An arginine on a loop of the target, a bacterial dinitrogenase iron-molybdenum cofactor biosynthesis protein, marked a site that also held a proline, isoleucines and acidic side chains. The binder was a helical miniprotein of 94 residues.

Target: MKPKILIPLYGSQVAPRFDLSTEVIVVNLGETLPGKREKILVLPHASPDELCRLILTEKVDVVICGGIEEEYFQYLSWKRVQVIDSVIGSSKSAIQHYRNGKLLAGAILPANTID

Starting binder: NEEEEEEEIKEKLEEVIKNIKILIKLLEKLLKRMEKSKDEEEKPLYEWIKILVKEGKEFLKEEVDPKNYKKKLKRALIYLKLMIKIIKAYLKNQ

Backbone model:
């Protein structure tokens, strides 16, 4: 089964802080129909508690994010959500690297030459 | 003992904030160099660093509530880690 991914966004970038993001992209890698693989969800204001709840209700398997407080990292891990944190770069590059099995925590995208 | 622990957290926070201010200045110099290079492969990283600097500056403007020193320190350490990672990576490639 292909996982469902969530990325907190700042515009087209992986948000530097998980806790400040009000917009996320959800990518369903198991979806074959064009136009149904991705959706944008918006929170009315920044709330890491609400974002964690959204992650669970959307049945997300993997979170790809920038900086995240240990409290939320451990909570999501306890809920069996994988967290790939400290990712620096665009959301598109992060998704592409993840699909290719090459995304690690701390990656600086797109070059990965800095990692 | 709680007052002593709070004072230690306050002192650590002040040290981290001082370092963040220094790193923001370095990141701004890096941004100027990236603007001159016009390397299209660097453009996503350039835009990301601009966001980090903007958020870092806004973070530095937030008032510090003594009841929240520990929480603010945790958030400051996030910025410190990310900024150091970028600076180290750039210096490695020089």
């Amino acid at each position: 089964m292909k996982p469902k991914i969530l990325i907190p966004l700042y515009g087209s970038q992986v948000a530097p802080r998980f806790d400040l993001s009000t917009e996320v992209i959800v990518v369903n890698l198991g979806e074959t129909l064009p136009g149904k693989r991705e959706k944008i969800l918006v929170l009315p204001h920044a709330s890491p508690d609400e974002l964690c709840r959204l992650i669970l209700t959307e049945k997300v398997d993997v979170v790809i994010c920038g900086g995240i407080e240990e409290e939320y990292f451990q909570y999501l891990s306890w809920k069996r959500v994988q967290v790939i944190d400290s990712v620096i770069g665009s959301s598109k590059s992060a998704i592409q690297h993840y699909r290719n099995g090459k995304l690690l925590a701390g990656a600086i995208l797109p070059a990965n030459t800095i990692d | 003992n709680e007052e002593e622990e709070e004072e230690e957290i306050k002192e650590k926070l002040e040290e981290v904030i001082k370092n963040i201010k220094i790193l923001i200045k370095l990141l701004e110099k890096l941004l100027k160099r990236m603007e001159k290079s016009k390397d299209e492969e660097e453009k996503p990283l350039y835009e990301w660093i601009k966001i980090l600097v903007k958020e870092g500056k806004e973070f530095l403007k937030e008032e510090v509530d003594p009841k929240n020193y520990k929480k603010k320190l945790k958030r400051a350490l996030i910025y410190l880690k990310l900024m150091i990672k970028i600076i180290k990576a750039y210096l490695k490639n020089q």

Every structure and outcome here is a computer prediction, not a measurement. The binder's second helix faced target Tyr10, Gln13 and Pro16, its third faced target Arg17 and the loop from Gly67 to Glu69, and both reached target Ile88 and Ile108. Each variant made swaps in the best binder so far, called the reference, and was compared with it.

Phe59Tyr with Ile78Leu ranked far lower. Binder Phe59 had only grazed target Arg17, while Ile78 had rested on target Gly67, Ile68 and Glu69. The variant could not be placed reliably, leaving the cause unclear.

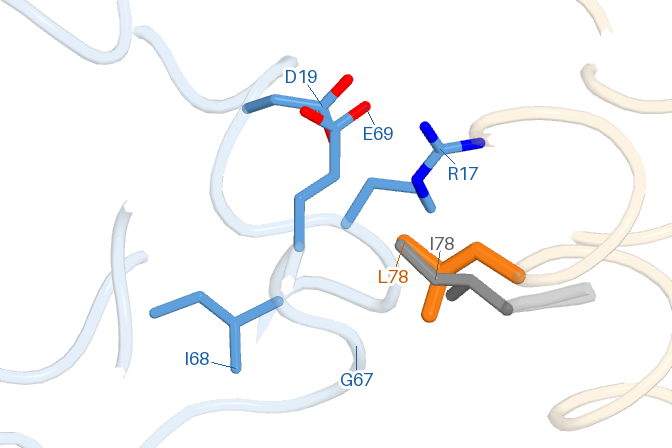
Ile78Leu near target Gly67, Ile68 and Glu69, with the old side chain gray, the new one orange and target residues blue. Here and below, any dashes link polar atoms that lie close in one sampled model; the text goes by what most predictions agree on, which may be fewer bonds.

Lys85Gln was predicted to bind more weakly. Like the lysine, the glutamine lay against target Ile88, Gly106 and Ile108 and hydrogen-bonded to the Gly106 backbone, and it added a bond to the target's Ser86 backbone. Binder Arg75 stopped packing on target Arg17, but the contacts offered no clear explanation.

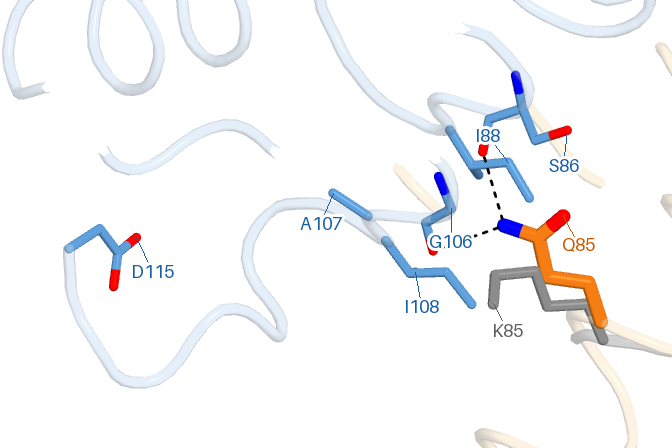
Lys85Gln near target Ser86, Ile88, Gly106 and Ile108.

Ala89Trp was expected to help, and it became the reference. Near the end of the third helix, the alanine had touched target Ile114, whereas the tryptophan settled on target Ile108. Its broad ring probably covered more nonpolar surface than a methyl group could.

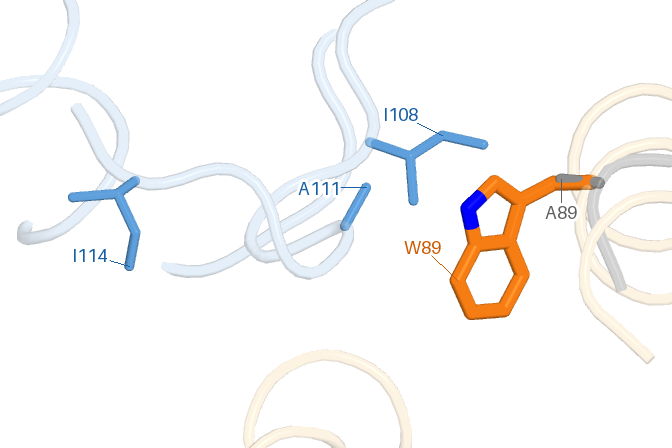
Ala89Trp near target Ile108 and Ile114.

Leu45Ile with Lys74Arg ranked about level and was not kept. The binder's new isoleucine held target Ile108 and added Leu109, while its arginine merely brushed target Glu69 and Glu71. Binder Leu82 lost target Ile88, so gains and losses may have cancelled.

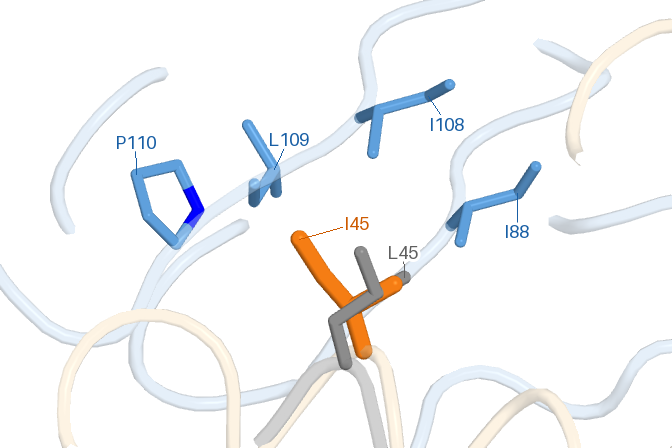
Leu45Ile near target Ile108 and Leu109.

Phe59Glu was predicted to be very harmful. A faint contact with target Arg17 became a salt bridge, which would ordinarily look attractive. The phenylalanine may have supported the binder's own fold, where a charge would be costly.

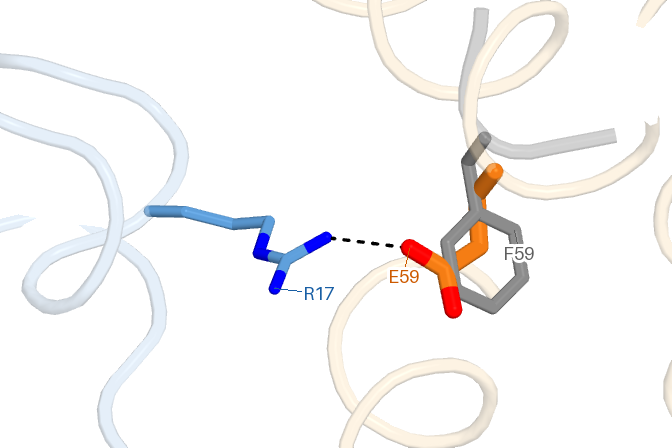
Phe59Glu near target Arg17.

Tyr79Leu with Ile86Tyr ranked much lower, with no dependable binding pose. Binder Tyr79 had both packed against and hydrogen-bonded to target Arg17, and Ile86 had rested on target Ile88. Leucine cannot make that bond, and tyrosine may have crowded the isoleucine's place; either could have been responsible.

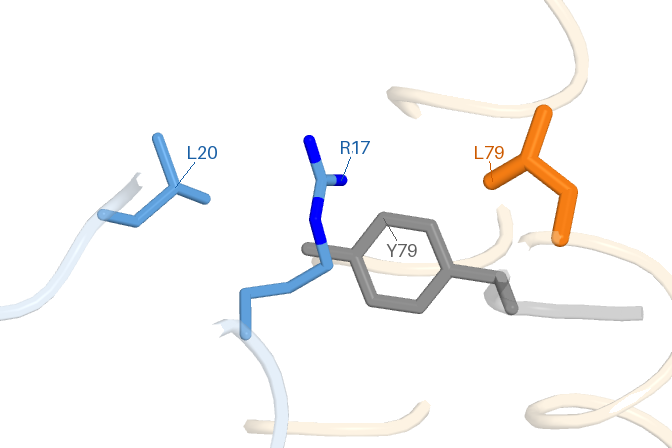
Tyr79Leu near target Arg17 and Leu20.

Glu41Gln with Ile51Pro was expected to hurt badly. The glutamine gave up only fleeting contacts, but the proline kept just Tyr10 of the target's Tyr10, Gln13 and Pro16 patch. Binder Leu45 and Lys54 also lost their partners. Proline lacks the backbone hydrogen a helix needs, so it may have distorted the second helix.

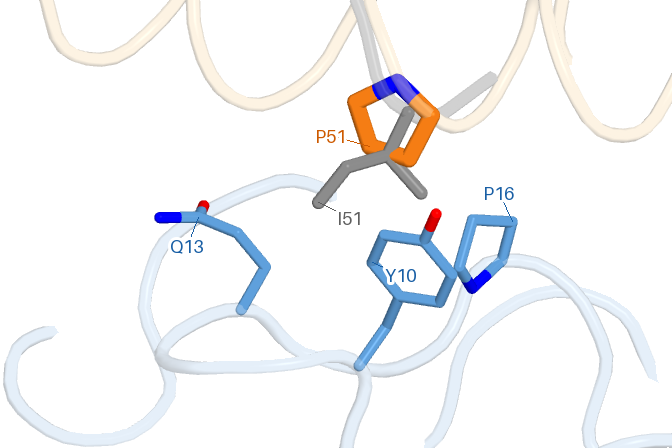
Ile51Pro near target Tyr10, Gln13 and Pro16.

Ile51Val with Ile78Leu was predicted to bind more weakly. The shorter valine no longer reached target Gln13, and the differently branched leucine missed target Glu69. Both stayed hydrophobic, which suggested that shape mattered too.

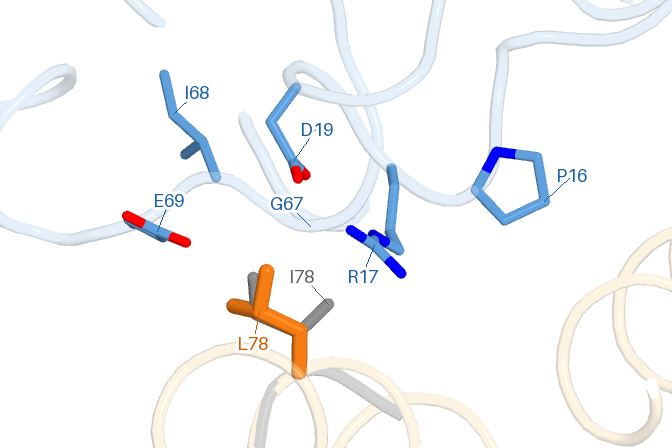
Ile78Leu near target Gly67, Ile68 and Glu69.

Lys85Leu was predicted to be harmless, though it was not adopted. The leucine kept target Ile88 but gave up Ile108 and Gly106, backbone bond included, and binder Lys54 lost its bond to target Tyr10. Neither bond, nor the charge at position 85, seemed essential.

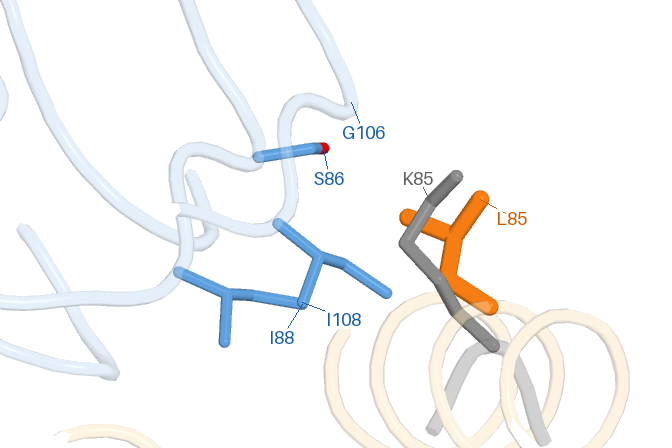
Lys85Leu near target Ile88, Gly106 and Ile108.

Glu42Leu with Glu55Gln was predicted to bind more tightly, and both swaps joined the reference. Binder position 42, previously without a steady partner, now packed on target Pro110, while Gln55 lay on target Pro16 as the glutamate had. Shedding charge beside nonpolar proline rings may have helped, but neither swap was tried alone.

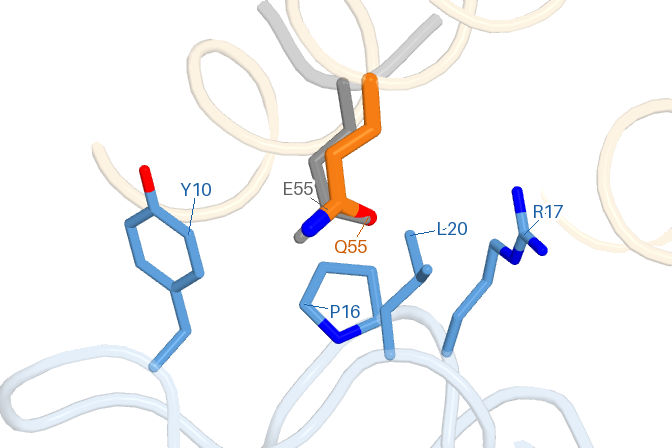
Glu55Gln near target Pro16 and Arg17.

Ile78Val with Lys81Asn left the ranking essentially unchanged and was set aside. The valine kept target Gly67 and Glu69 but not Ile68. The asparagine lost the lysine's salt bridge to target Asp85 and hydrogen bond to target Ser86, and binder Arg75 lost its bridges to target Asp19 and Glu69. These polar links may have been worth little, since water competes for such groups.

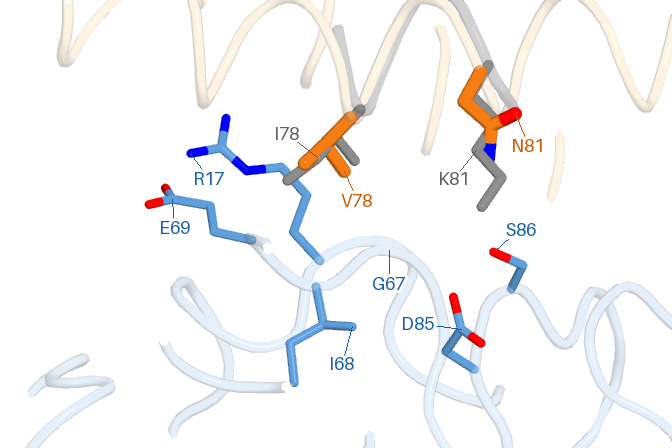
Ile78Val and Lys81Asn near target Gly67, Glu69, Asp85 and Ser86.

Glu41Ala with Leu45Phe ranked far lower. The alanine, like the glutamate, hardly touched the target. The phenylalanine kept target Ile108 but traded Pro110 for Ile88, and binder Leu42 also left that proline. The bulky ring may have disturbed the fit, although its effect was not isolated.

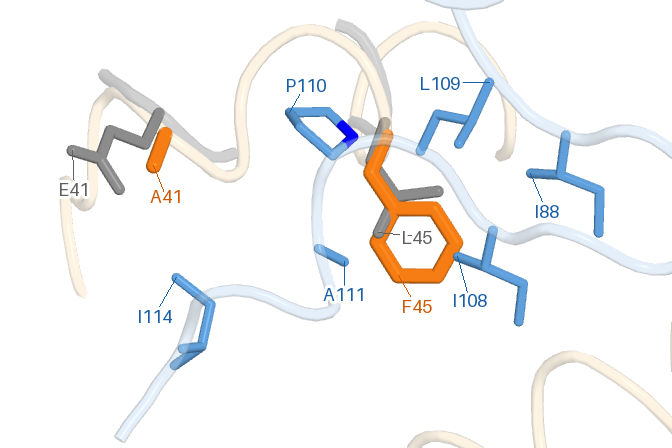
Leu45Phe and Glu41Ala near target Ile88, Ile108 and Pro110.

Lys85Val was expected to hurt. The valine still touched target Ile88, Gly106 and Ile108, without the backbone bond. Binder Leu42 and Leu45 lost target Pro110, and Leu82 moved from target Ile88 to Gly67. Since leucine had been tolerated without that bond, valine's short, branched shape was the likelier problem.

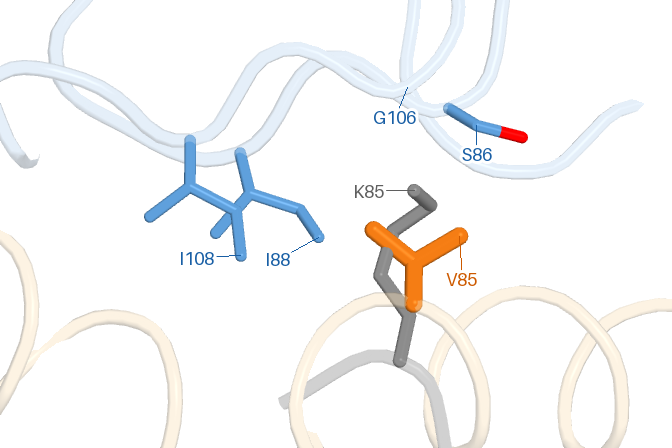
Lys85Val near target Ile88, Gly106 and Ile108.

Tyr79Arg was predicted to be severely harmful, and no convincing complex emerged. It replaced the ring that had packed on and bonded to target Arg17 with a like charge. Together with the earlier leucine variant, this suggested that the tyrosine itself mattered.

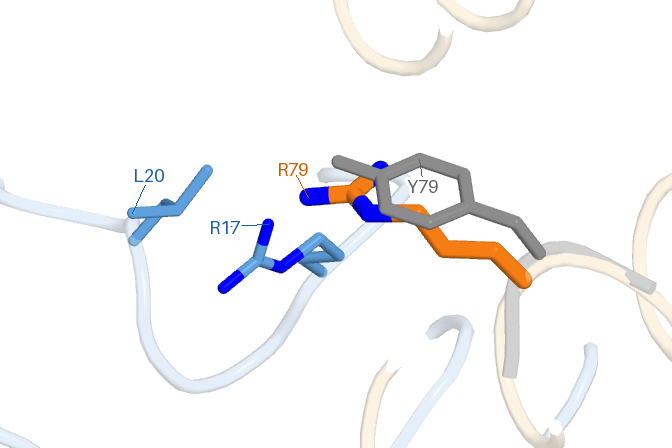
Tyr79Arg, overlaid on the earlier design's pose, near target Arg17 and Leu20.

Glu41Asp with Lys54Ala ranked much the same and was not carried forward. The aspartate formed a backbone-to-backbone hydrogen bond with target Ala111, while the alanine dropped what had become a marginal contact with target Tyr10. Both positions appeared peripheral.

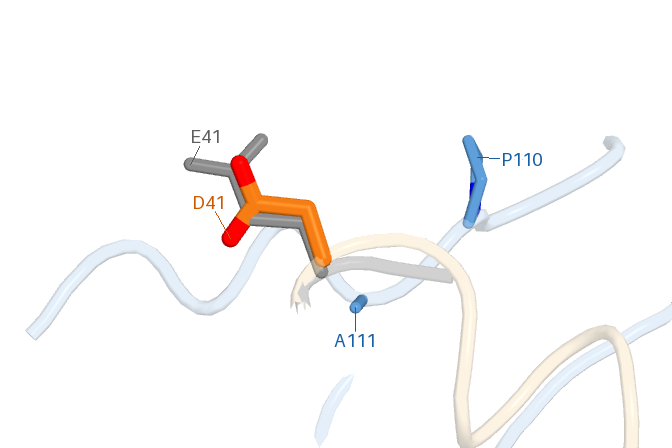
Glu41Asp near target Pro110 and Ala111.

Arg75Ile with Ile78Val was predicted to be helpful, and the pair entered the reference. Binder Arg75 had bridged to target Asp19 and Glu69 but sat near the like charge of target Arg17. The isoleucine instead packed on Arg17 and Glu69, while the valine kept the target's Gly67, Ile68 and Glu69. Binder Lys74 and Leu82 gained contacts with that loop, although the packing on target Pro110 and the bond to target Gly106 disappeared. Relief of repulsion was a plausible reason, but the swaps shared the credit.

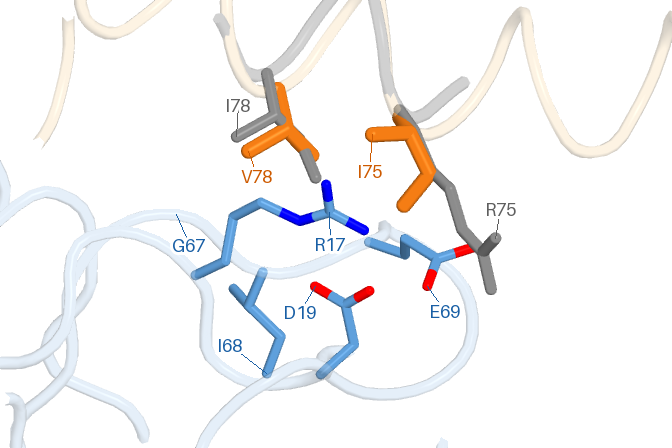
Arg75Ile and Ile78Val near target Arg17, Asp19 and Glu69.

Trp48Thr was predicted to bind far more weakly. The tryptophan had spanned target Gln13, Pro16, Ile88 and Gly89 and hydrogen-bonded to the target's Val14 backbone. Threonine managed only a bond to Gln13 and contact with Ile88, probably leaving much of that surface uncovered.

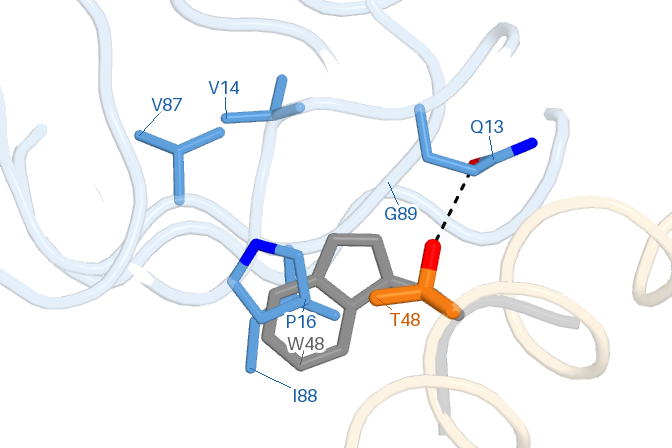
Trp48Thr near target Gln13, Val14, Pro16 and Ile88.

Trp48Thr with Lys85Gln ranked lower. The threonine touched only target Ile88, and the glutamine left target Ile88 and Ile108 while bonding to the backbone of target Ser86 and Gly106. Binder Glu41 and Pro44 picked up target Ala111. Why the drop was milder than with Trp48Thr alone was unclear.

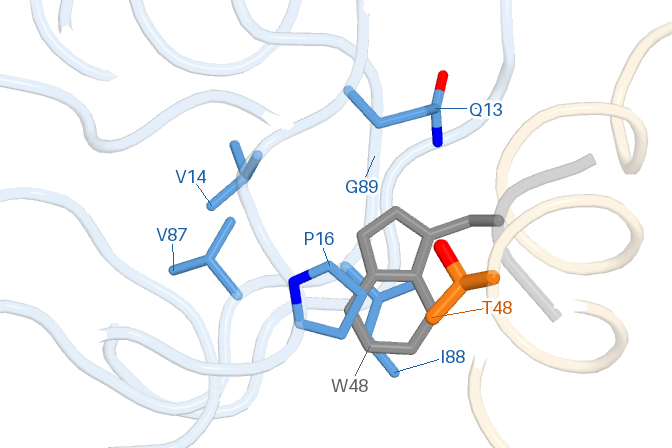
Trp48Thr near target Pro16, Ile88 and Gly89.

Leu42Trp with Leu45Lys was expected to hurt. The tryptophan found no steady partner, like the leucine in this reference. The lysine kept target Ile108 and bonded to the target's Leu109 backbone, but binder Gln55 lost target Pro16 and Leu82 lost target Ile88. New hydrogen bonding apparently did not make up for lost packing.

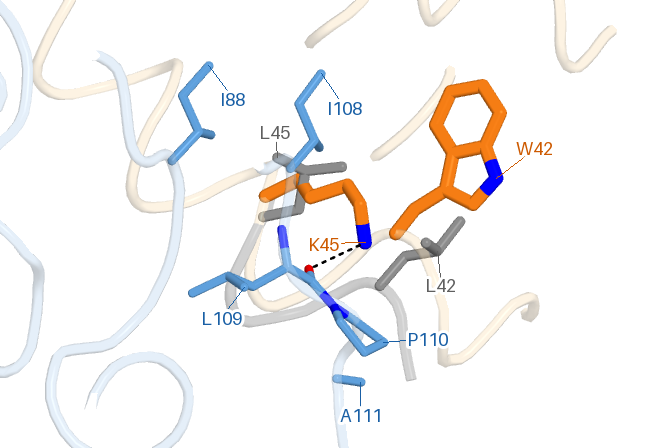
Leu45Lys and Leu42Trp near target Ile108, Leu109 and Pro110.

The best design carried Glu42Leu, Glu55Gln, Arg75Ile, Ile78Val and Ala89Trp. It ranked far higher than the start, and its interface was predicted with confidence.

Final binder: NEEEEEEEIKEKLEEVIKNIKILIKLLEKLLKRMEKSKDEELKPLYEWIKILVKQGKEFLKEEVDPKNYKKKLKIALVYLKLMIKIIKWYLKNQ

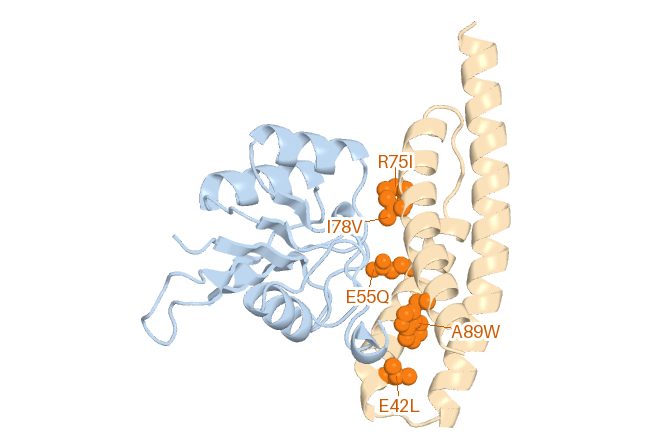
The final complex, with the target pale blue, the binder pale orange and side chains that differ from the start as orange spheres.

The predictions favored a largely nonpolar interface with aromatic anchors on the binder: Trp48 across target Pro16 and Ile88, Tyr79 against target Arg17, and Trp89 on target Ile108. Around them, the binder did best with aliphatic side chains: Leu45 on target Ile108, Ile51 on target Tyr10 and Pro16, Ile75 and Val78 by target Arg17 and Glu69, and Leu82 and Ile86 on target Ile88. Binder position 85 accepted lysine or leucine, and the uncharged Leu42 and Gln55 were favored as a pair.

The predictions argued against shrinking Trp48, replacing Tyr79 or the barely contacting Phe59, and putting glutamine or valine at binder position 85. Variants with proline at 51, leucine at 78, or phenylalanine or lysine at 45 also ranked lower, though always alongside another swap. Overall, close packing was a better guide to predicted binding than added salt bridges or hydrogen bonds.